The binder covers a mixed surface on a bacterial BrnT family toxin: an exposed strand, a group of aromatic side chains beside it, and flanking loops rich in acidic residues. It is an 89-residue helical minibinder that meets this surface mainly through its second and third helices.

Target sequence: MDVLFLYRDQTFIWDGLKAVENRAKHGIRFETACEAFFDDYSMYVDATVDDERRTAVIGLSKSKKLLYVVHVERDEDQVRIVSARLATKQETKAYEDG

Starting binder sequence: MTELEKLQAKAVEKVKEIFRRRLGEEGSQVLATAYFFIRRHFKKVEGKGYTREEIVEELLSLIKRKFSAAMSSPEKFEEAIEELRRVLQ

Here is the predicted structure of the unmutated complex.
């Protein structure tokens, strides 16, 4: 079942079961993941798996955790969150160097 | 419509057109996010006394930092940025 979440004038969408699974696996709530999109220093990387185009944002939460958030964009200005986790050391270095 | 609002509207229009044409599907897949940061950029520079050139160059720098790693061809992305620079000047 899709959850719609409005945060800072952007509509985010996610599957509620995926959000529960992601929190169990990575300890990151999708509501927190939305914060990374508003980091002025965030960067976007290709996260395509097979033929499904996906993008990931590397950005800080309000609590200053650096997140890696996989998402897909919709033409109607909606962002679907697929997964969220802490950035790796290499992703952190890319963020800091960028 | 203020001069800043006109420039913002032009930036949104040109990013959409140029990214679709030069970058294809890769360009189209980042447009919602690009509009997001264009809107944020223009809010941040509002009322600060920056020149058009300063606003455009900082916008292009932002776009390059945020999206270059999402593109498969750095050369095509740079060409898109250069065209965007020309049309927004």
């Amino acid at each position: 079942m899709d959850v719609l979440f409005l945060y800072r004038d952007q509509t985010f969408i996610w599957d509620g079961l995926k959000a529960v699974e992601n929190r169990a696996k990575h300890g990151i709530r999708f509501e927190t993941a939305c914060e990374a999109f508003f980091d002025d220093y965030s960067m976007y990387v290709d996260a395509t798996v097979d033929d499904e185009r996906r993008t990931a944002v590397i950005g800080l939460s309000k609590s200053k955790k650096l997140l890696y958030v996989v998402h897909v964009e919709r033409d109607e200005d909606q962002v679907r969150i697929v997964s969220a986790r802490l950035a790796t050391k290499q992703e952190t270095k890319a963020y800091e160097d960028g | 419509m203020t001069e800043l609002e006109k420039l913002q509207a032009k930036a949104v229009e040109k990013v959409k057109e140029i990214f679709r044409r030069r970058l294809g599907e890769e360009g189209s897949q980042v447009l919602a996010t690009a509009y997001f940061f264009i809107r944020r950029h223009f809010k941040k520079v509002e009322g600060k006394g920056y020149t058009r050139e300063e606003i455009v160059e900082e916008l292009l720098s932002l776009i390059k930092r945020k999206f270059s790693a999402a593109m498969s061809s750095p050369e095509k992305f740079e060409e898109a940025i250069e065209e965007l620079r020309r049309v927004l000047q």

At the start, binder helix 2 lies across the target's E73, Y44 and F38, while helix 3 meets the D39 to S42 loop and the strand carrying Y44 and V45. Each mutant is made from, and compared with, the best design so far, called the incumbent. All structures and binding effects here are computed, and only experiments could confirm them.

## Mutant 1: R65K and K66E

With R65K and K66E together in helix 3, predicted binding is far weaker. In the incumbent, binder R65 hydrogen-bonds to the backbone of target Y41. Binder K66 bonds to the backbone of target D39, D40 and S42, and also rests against Y44. The mutant cannot be placed reliably, so its contacts are unknown. Glutamate cannot donate hydrogen bonds as lysine does and would probably be repelled by this acidic loop, though the effects of the two mutations are not separated.

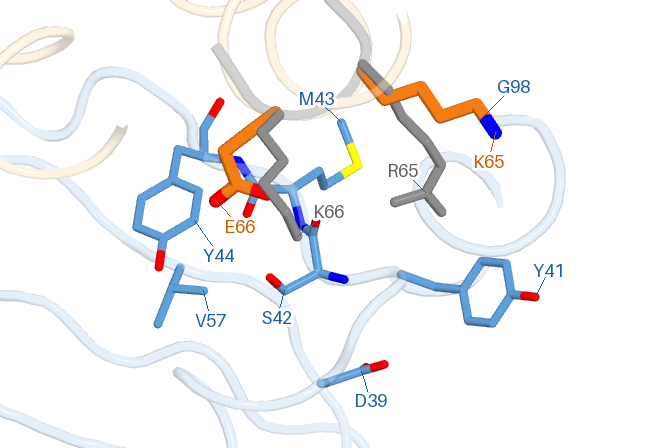
R65K and K66E, overlaid on the incumbent's pose near target D39, Y41, S42 and Y44, with old side chains gray, new ones orange and target residues blue. The close-ups each come from a single predicted structure, whose polar contacts are dashed; the text follows the consensus of the predictions, so the two can differ.

## Mutant 2: A70V

A70V is expected to hurt binding. The original alanine in helix 3 sits against target Y44 and V45 and shares a backbone hydrogen bond with Y44. Valine adds two methyl groups at this close approach, but the model offers no dependable pose to show why this design suffers.

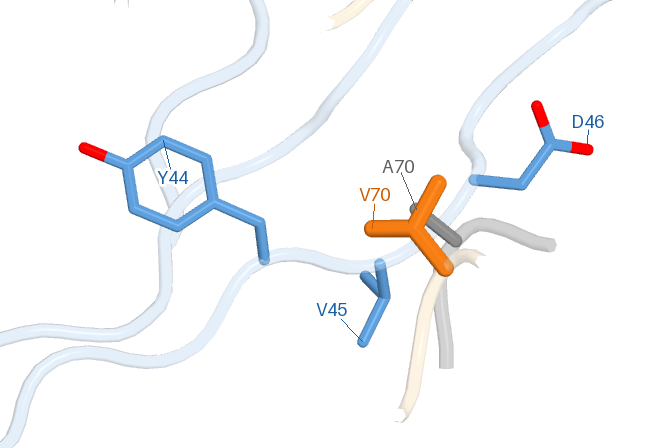
A70V beside target Y44, V45 and D46.

## Mutant 3: F67N

Predicted affinity decreases with F67N. Binder F67, also in helix 3, lies against target Y44. The new arrangement is uncertain, but a small, polar asparagine would plausibly cover the tyrosine ring less well than phenylalanine does.

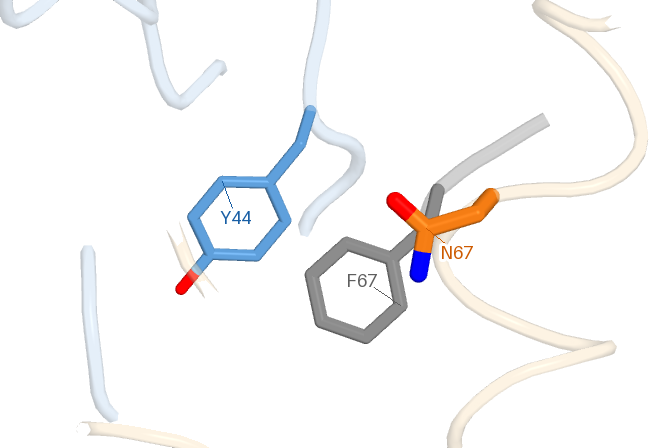
F67N next to target Y44.

## Mutant 4: Q29W and T33F

The helix 2 pair Q29W and T33F is predicted to bind worse. Binder Q29 only grazes target R53 and E73, whereas T33 touches target Y44 and hydrogen-bonds to E73. Phenylalanine lacks threonine's hydroxyl, and two large rings may be hard to accommodate. The mutant has no trustworthy pose, and neither mutation can be blamed alone.

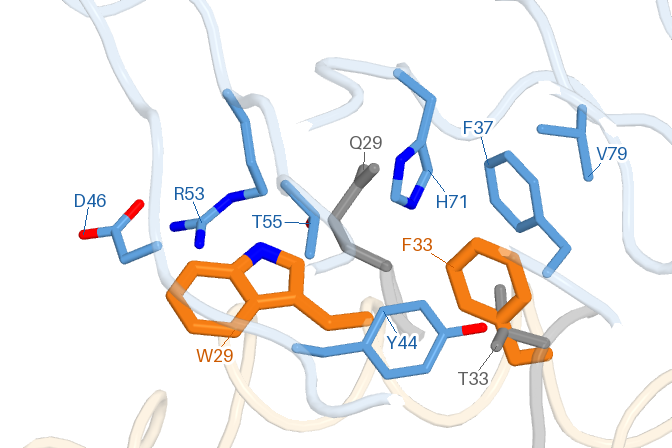
Q29W and T33F among target F37, Y44, D46, R53 and T55.

## Mutant 5: V30Y

V30Y weakens predicted binding. The valine, in helix 2, makes only marginal contact with target E73. Light contact need not mean there is room for a large ring, although crowding remains a guess because the mutant's placement is unresolved.

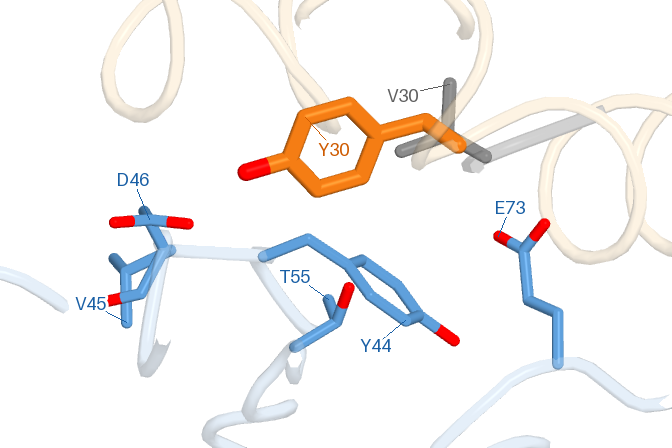
V30Y near target Y44, D46, T55 and E73.

## Mutant 6: K66R

Predicted affinity decreases sharply with K66R. This time the lysine that bonds to the backbone of target D39, D40 and S42 changes alone, and its positive charge is preserved. No reliable complex emerges, but the result suggests that shape matters here. Lysine's compact ammonium tip can reach several surrounding carbonyls in a way that arginine's broad, flat group may not reproduce.

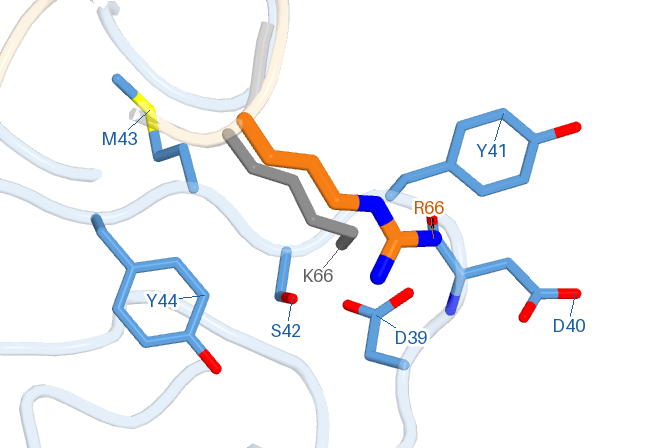
K66R at the target segment from D39 to Y44.

## Mutant 7: R40Y

R40Y leaves predicted binding about the same, so the starting design remains the incumbent. Binder R40, in helix 2, leans on target F38 while lying close to the like charge of target R8. Tyrosine removes that charge and keeps the F38 contact. Elsewhere, binder F36 and R65 gain contacts while A70 loses its backbone bond to target Y44, and these shifts may offset one another.

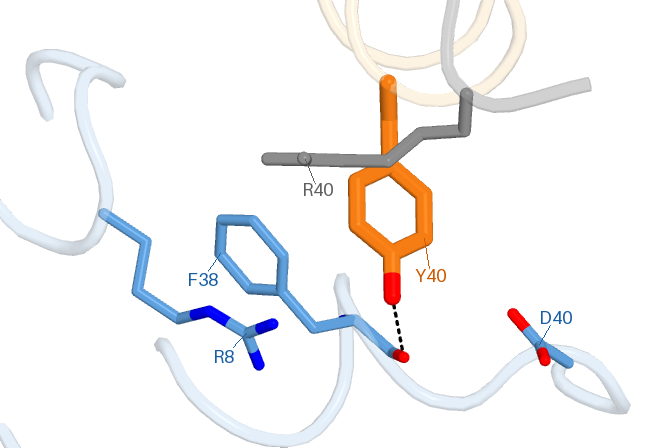
R40Y with target R8, F38 and D40.

## Mutant 8: F37H

With F37H, predicted binding is far stronger, and this mutant becomes the incumbent. The binder's phenylalanine in helix 2 simply rests against target Y44. Histidine keeps that contact and adds a hydrogen bond to the same residue. A smaller ring with polar nitrogens seems well matched to tyrosine, which offers both an aromatic face and a hydroxyl. Nearby, binder T33 now touches the target's own F37, and binder R39 hydrogen-bonds to target Q10.

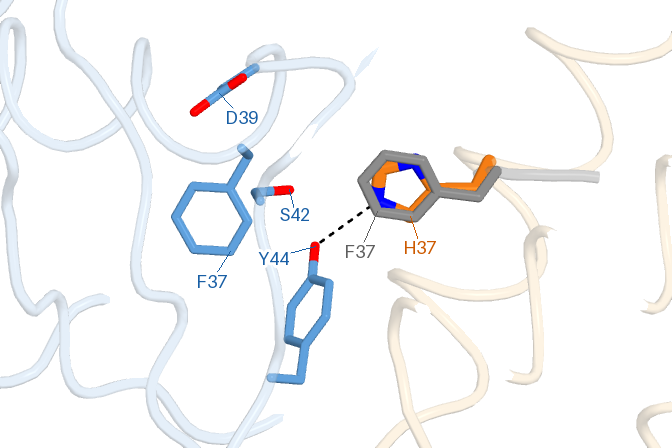
Binder F37H beside target F37, D39, S42 and Y44.

## Mutant 9: H37Y

H37Y is predicted to bind far worse, so histidine stays. Tyrosine retains both the packing and a hydrogen bond with target Y44, and even adds a bond to the backbone of target F37. The contacts therefore do not explain the loss. Since phenylalanine and tyrosine both trail histidine, the site may favor the smaller ring and its particular bonding geometry.

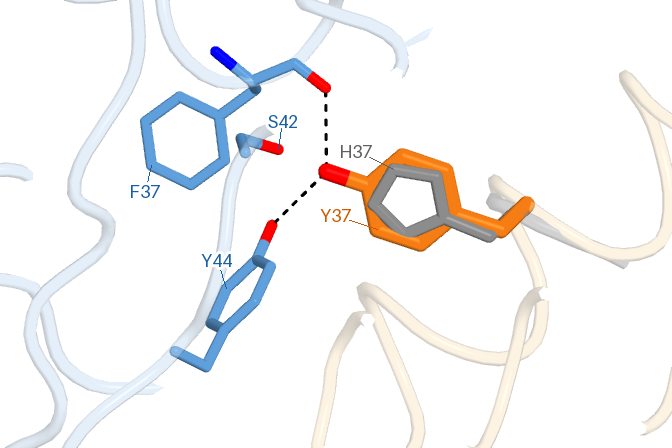
Binder H37Y with target F37, S42 and Y44.

## Mutant 10: V30P

V30P brings a large decrease in predicted affinity. Valine only brushes target T55 and E73, and proline is similarly peripheral, near R53 and T55. However, the neighboring binder residues L31 and A32 both lose their backbone hydrogen bonds to target E73, and binder R20 loses a salt bridge to E76. Proline restricts the backbone and has no amide hydrogen, so it probably disturbs how this part of helix 2 meets E73.

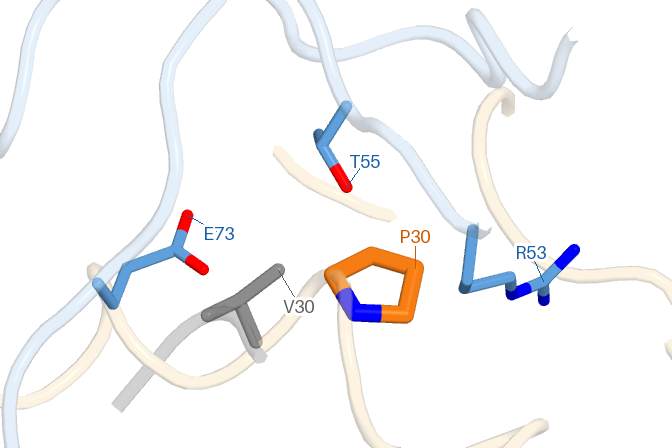
V30P near target R53, T55 and E73.

## Mutant 11: Y35K and A70V

Predicted affinity increases when Y35K and A70V are combined, and both join F37H in the incumbent. In helix 2, Y35 scarcely reaches target E76, whereas lysine forms a salt bridge with D77 in the same acidic loop. In helix 3, V70 still sits against target Y44 and V45 but lacks alanine's backbone bond to Y44. Elsewhere, binder E25 gains a salt bridge with target R53, binder Q29 gains hydrogen bonds to D46 and R53, and binder R39 loses its bond to Q10.

The new lysine salt bridge is an appealing explanation, since A70V alone was unfavorable. That earlier mutant lacked H37, however, so the credit here belongs to the pair.

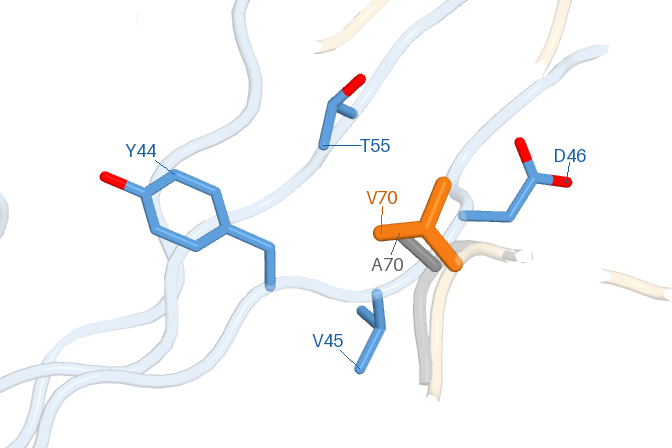
A70V with target Y44, V45, D46 and T55.

## Mutant 12: R40E

Predicted affinity is essentially unchanged by R40E, which is not kept. In the incumbent, binder R40 forms a salt bridge with target D40 but lies near target R8. Glutamate pairs with R8 instead, and binder K43 gains a bridge to target D9. With both charges nearby, the site appears to accept either sign. Arginine, tyrosine and glutamate all maintain contact with target F38.

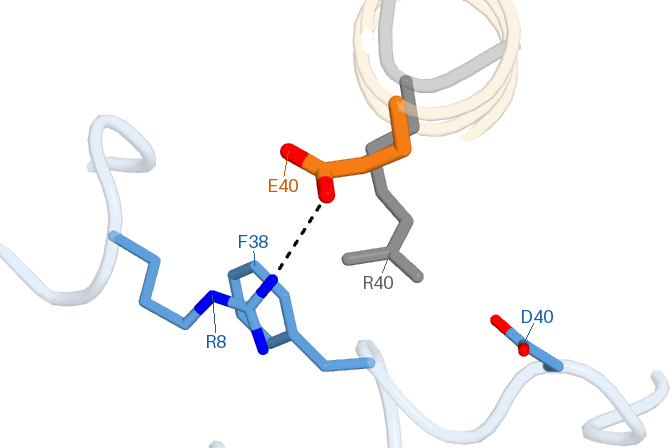
R40E with target R8, F38 and D40.

## Mutant 13: V30R and L31H

Together, V30R and L31H are expected to hurt binding badly. Unlike valine, binder R30 engages the target closely, bridging to D46 and bonding to T55, but it also approaches the positive R53. Binder H31 keeps the backbone bond to target E73 and adds contact with E76. Meanwhile, binder R20, E25 and Q29 lose their links to target E76, R53 and D46, respectively. The new contacts may displace better ones, though each mutation's share is unknown.

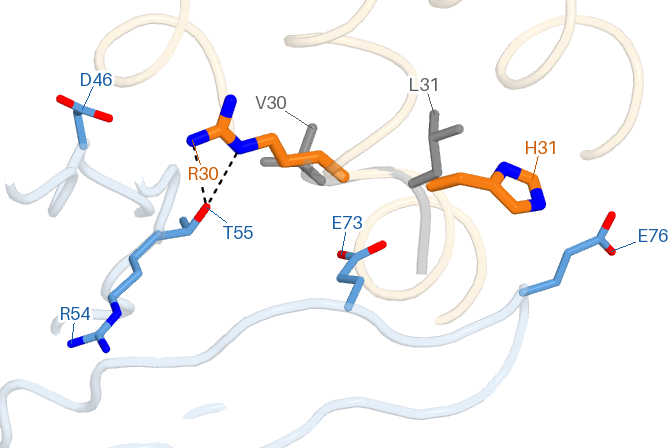
V30R and L31H among target D46, T55, E73 and E76.

## Mutant 14: K16H

K16H is predicted to bind about as well as the incumbent, which stays. Binder K16 reaches from helix 1 to form a salt bridge with target E76, while histidine makes no lasting contact. The bridges from binder R20 to E76 and from binder K35 to D77 also disappear. Such pairs may contribute little, perhaps because water competes for them, which is another reason not to credit K35 alone for the earlier gain.

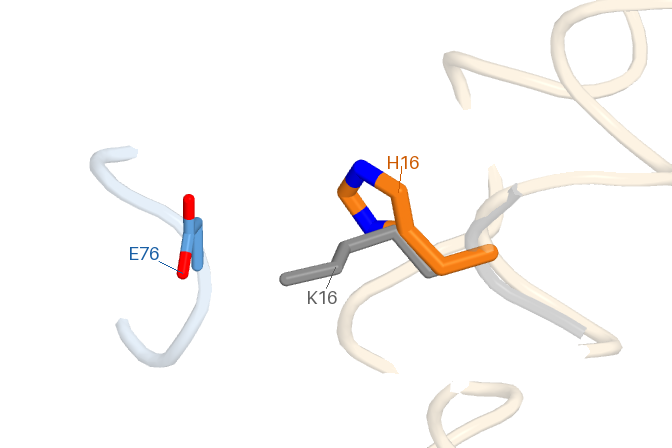
K16H near target E76.

## Mutant 15: E25Q

E25Q makes no appreciable difference to predicted binding and is not carried forward. The glutamate in helix 2 forms a salt bridge with target R53, and the similarly sized glutamine merely rests against it. The charge at this position appears dispensable.

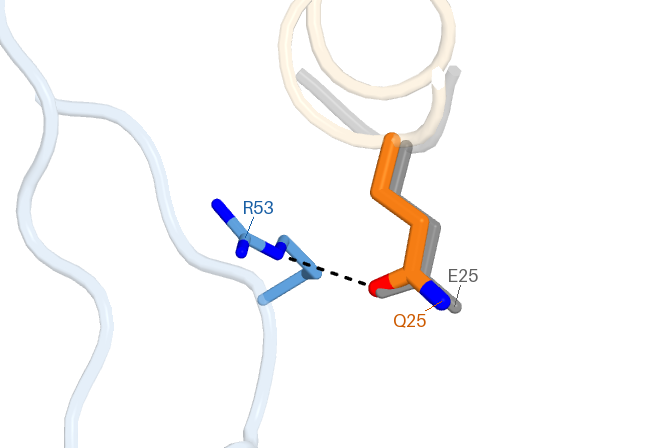
E25Q beside target R53.

## Mutant 16: A32L and A69V

Predicted binding is weaker with A32L and A69V, so neither is kept. In helix 2, leucine retains alanine's contacts with target E73, E76 and D77 and also reaches Q78. In helix 3, valine settles against target M43 and V45, which alanine only skims. Binder R65 gains bonds to the target backbone, but binder K35 loses its bridge to D77 and binder F36 its contact with Q10. Added bulk at either position may shift the helices unfavorably, although the contacts give no clear cause.

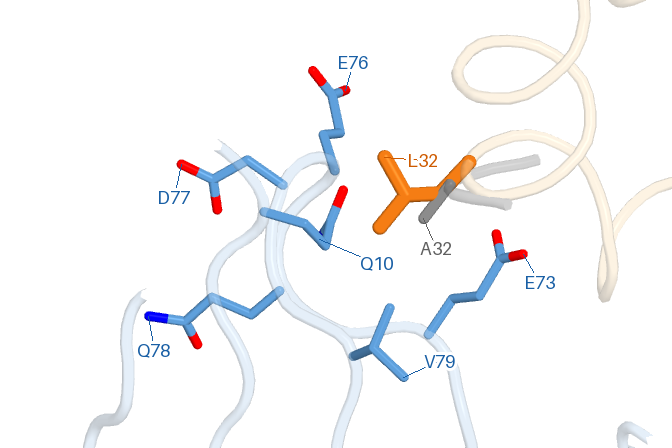
A32L among target Q10, E73, E76, D77 and Q78.

## The best design and what the predictions favor

The best design is mutant 11, which carries Y35K, F37H and A70V and is predicted to bind far better than the start.

Final binder sequence: MTELEKLQAKAVEKVKEIFRRRLGEEGSQVLATAKFHIRRHFKKVEGKGYTREEIVEELLSLIKRKFSAVMSSPEKFEEAIEELRRVLQ

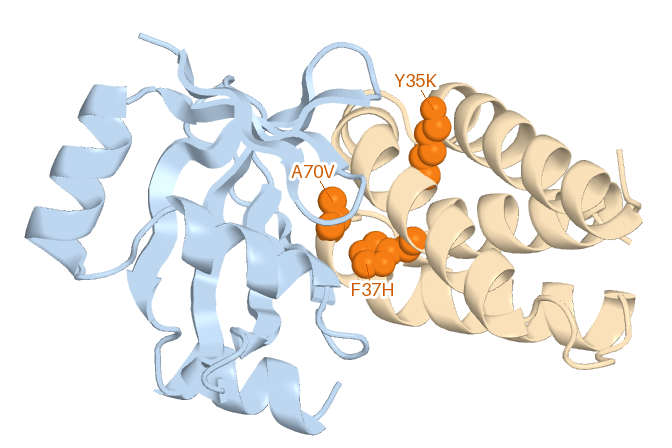
The final complex, with the target pale blue, the binder pale orange and the side chains changed by Y35K, F37H and A70V as orange spheres.

The predictions favor an interface centered on target Y44, surrounded by binder T33, H37, K66, F67 and V70. The clearest preferences are for histidine at 37, a compact ring that both packs and hydrogen-bonds, and lysine at 66, which bonds to the backbone of the target's D39 to S42 loop. Position 67 prefers phenylalanine to a small polar residue. Target E73 appears to be another anchor, held by T33 and the backbone of binder residues 31 and 32. K35 and V70 are favored as a pair alongside H37.

The changes to avoid are arginine at 66, larger rings at 37, and proline or tyrosine at 30. Paired substitutions that add bulk at 29 and 33, 30 and 31, or 32 and 69 are also disfavored. Positions 16, 25 and 40 tolerate the charge changes tried, which suggests that predicted affinity depends more on close fit and hydrogen-bond geometry at the center than on salt bridges around the rim.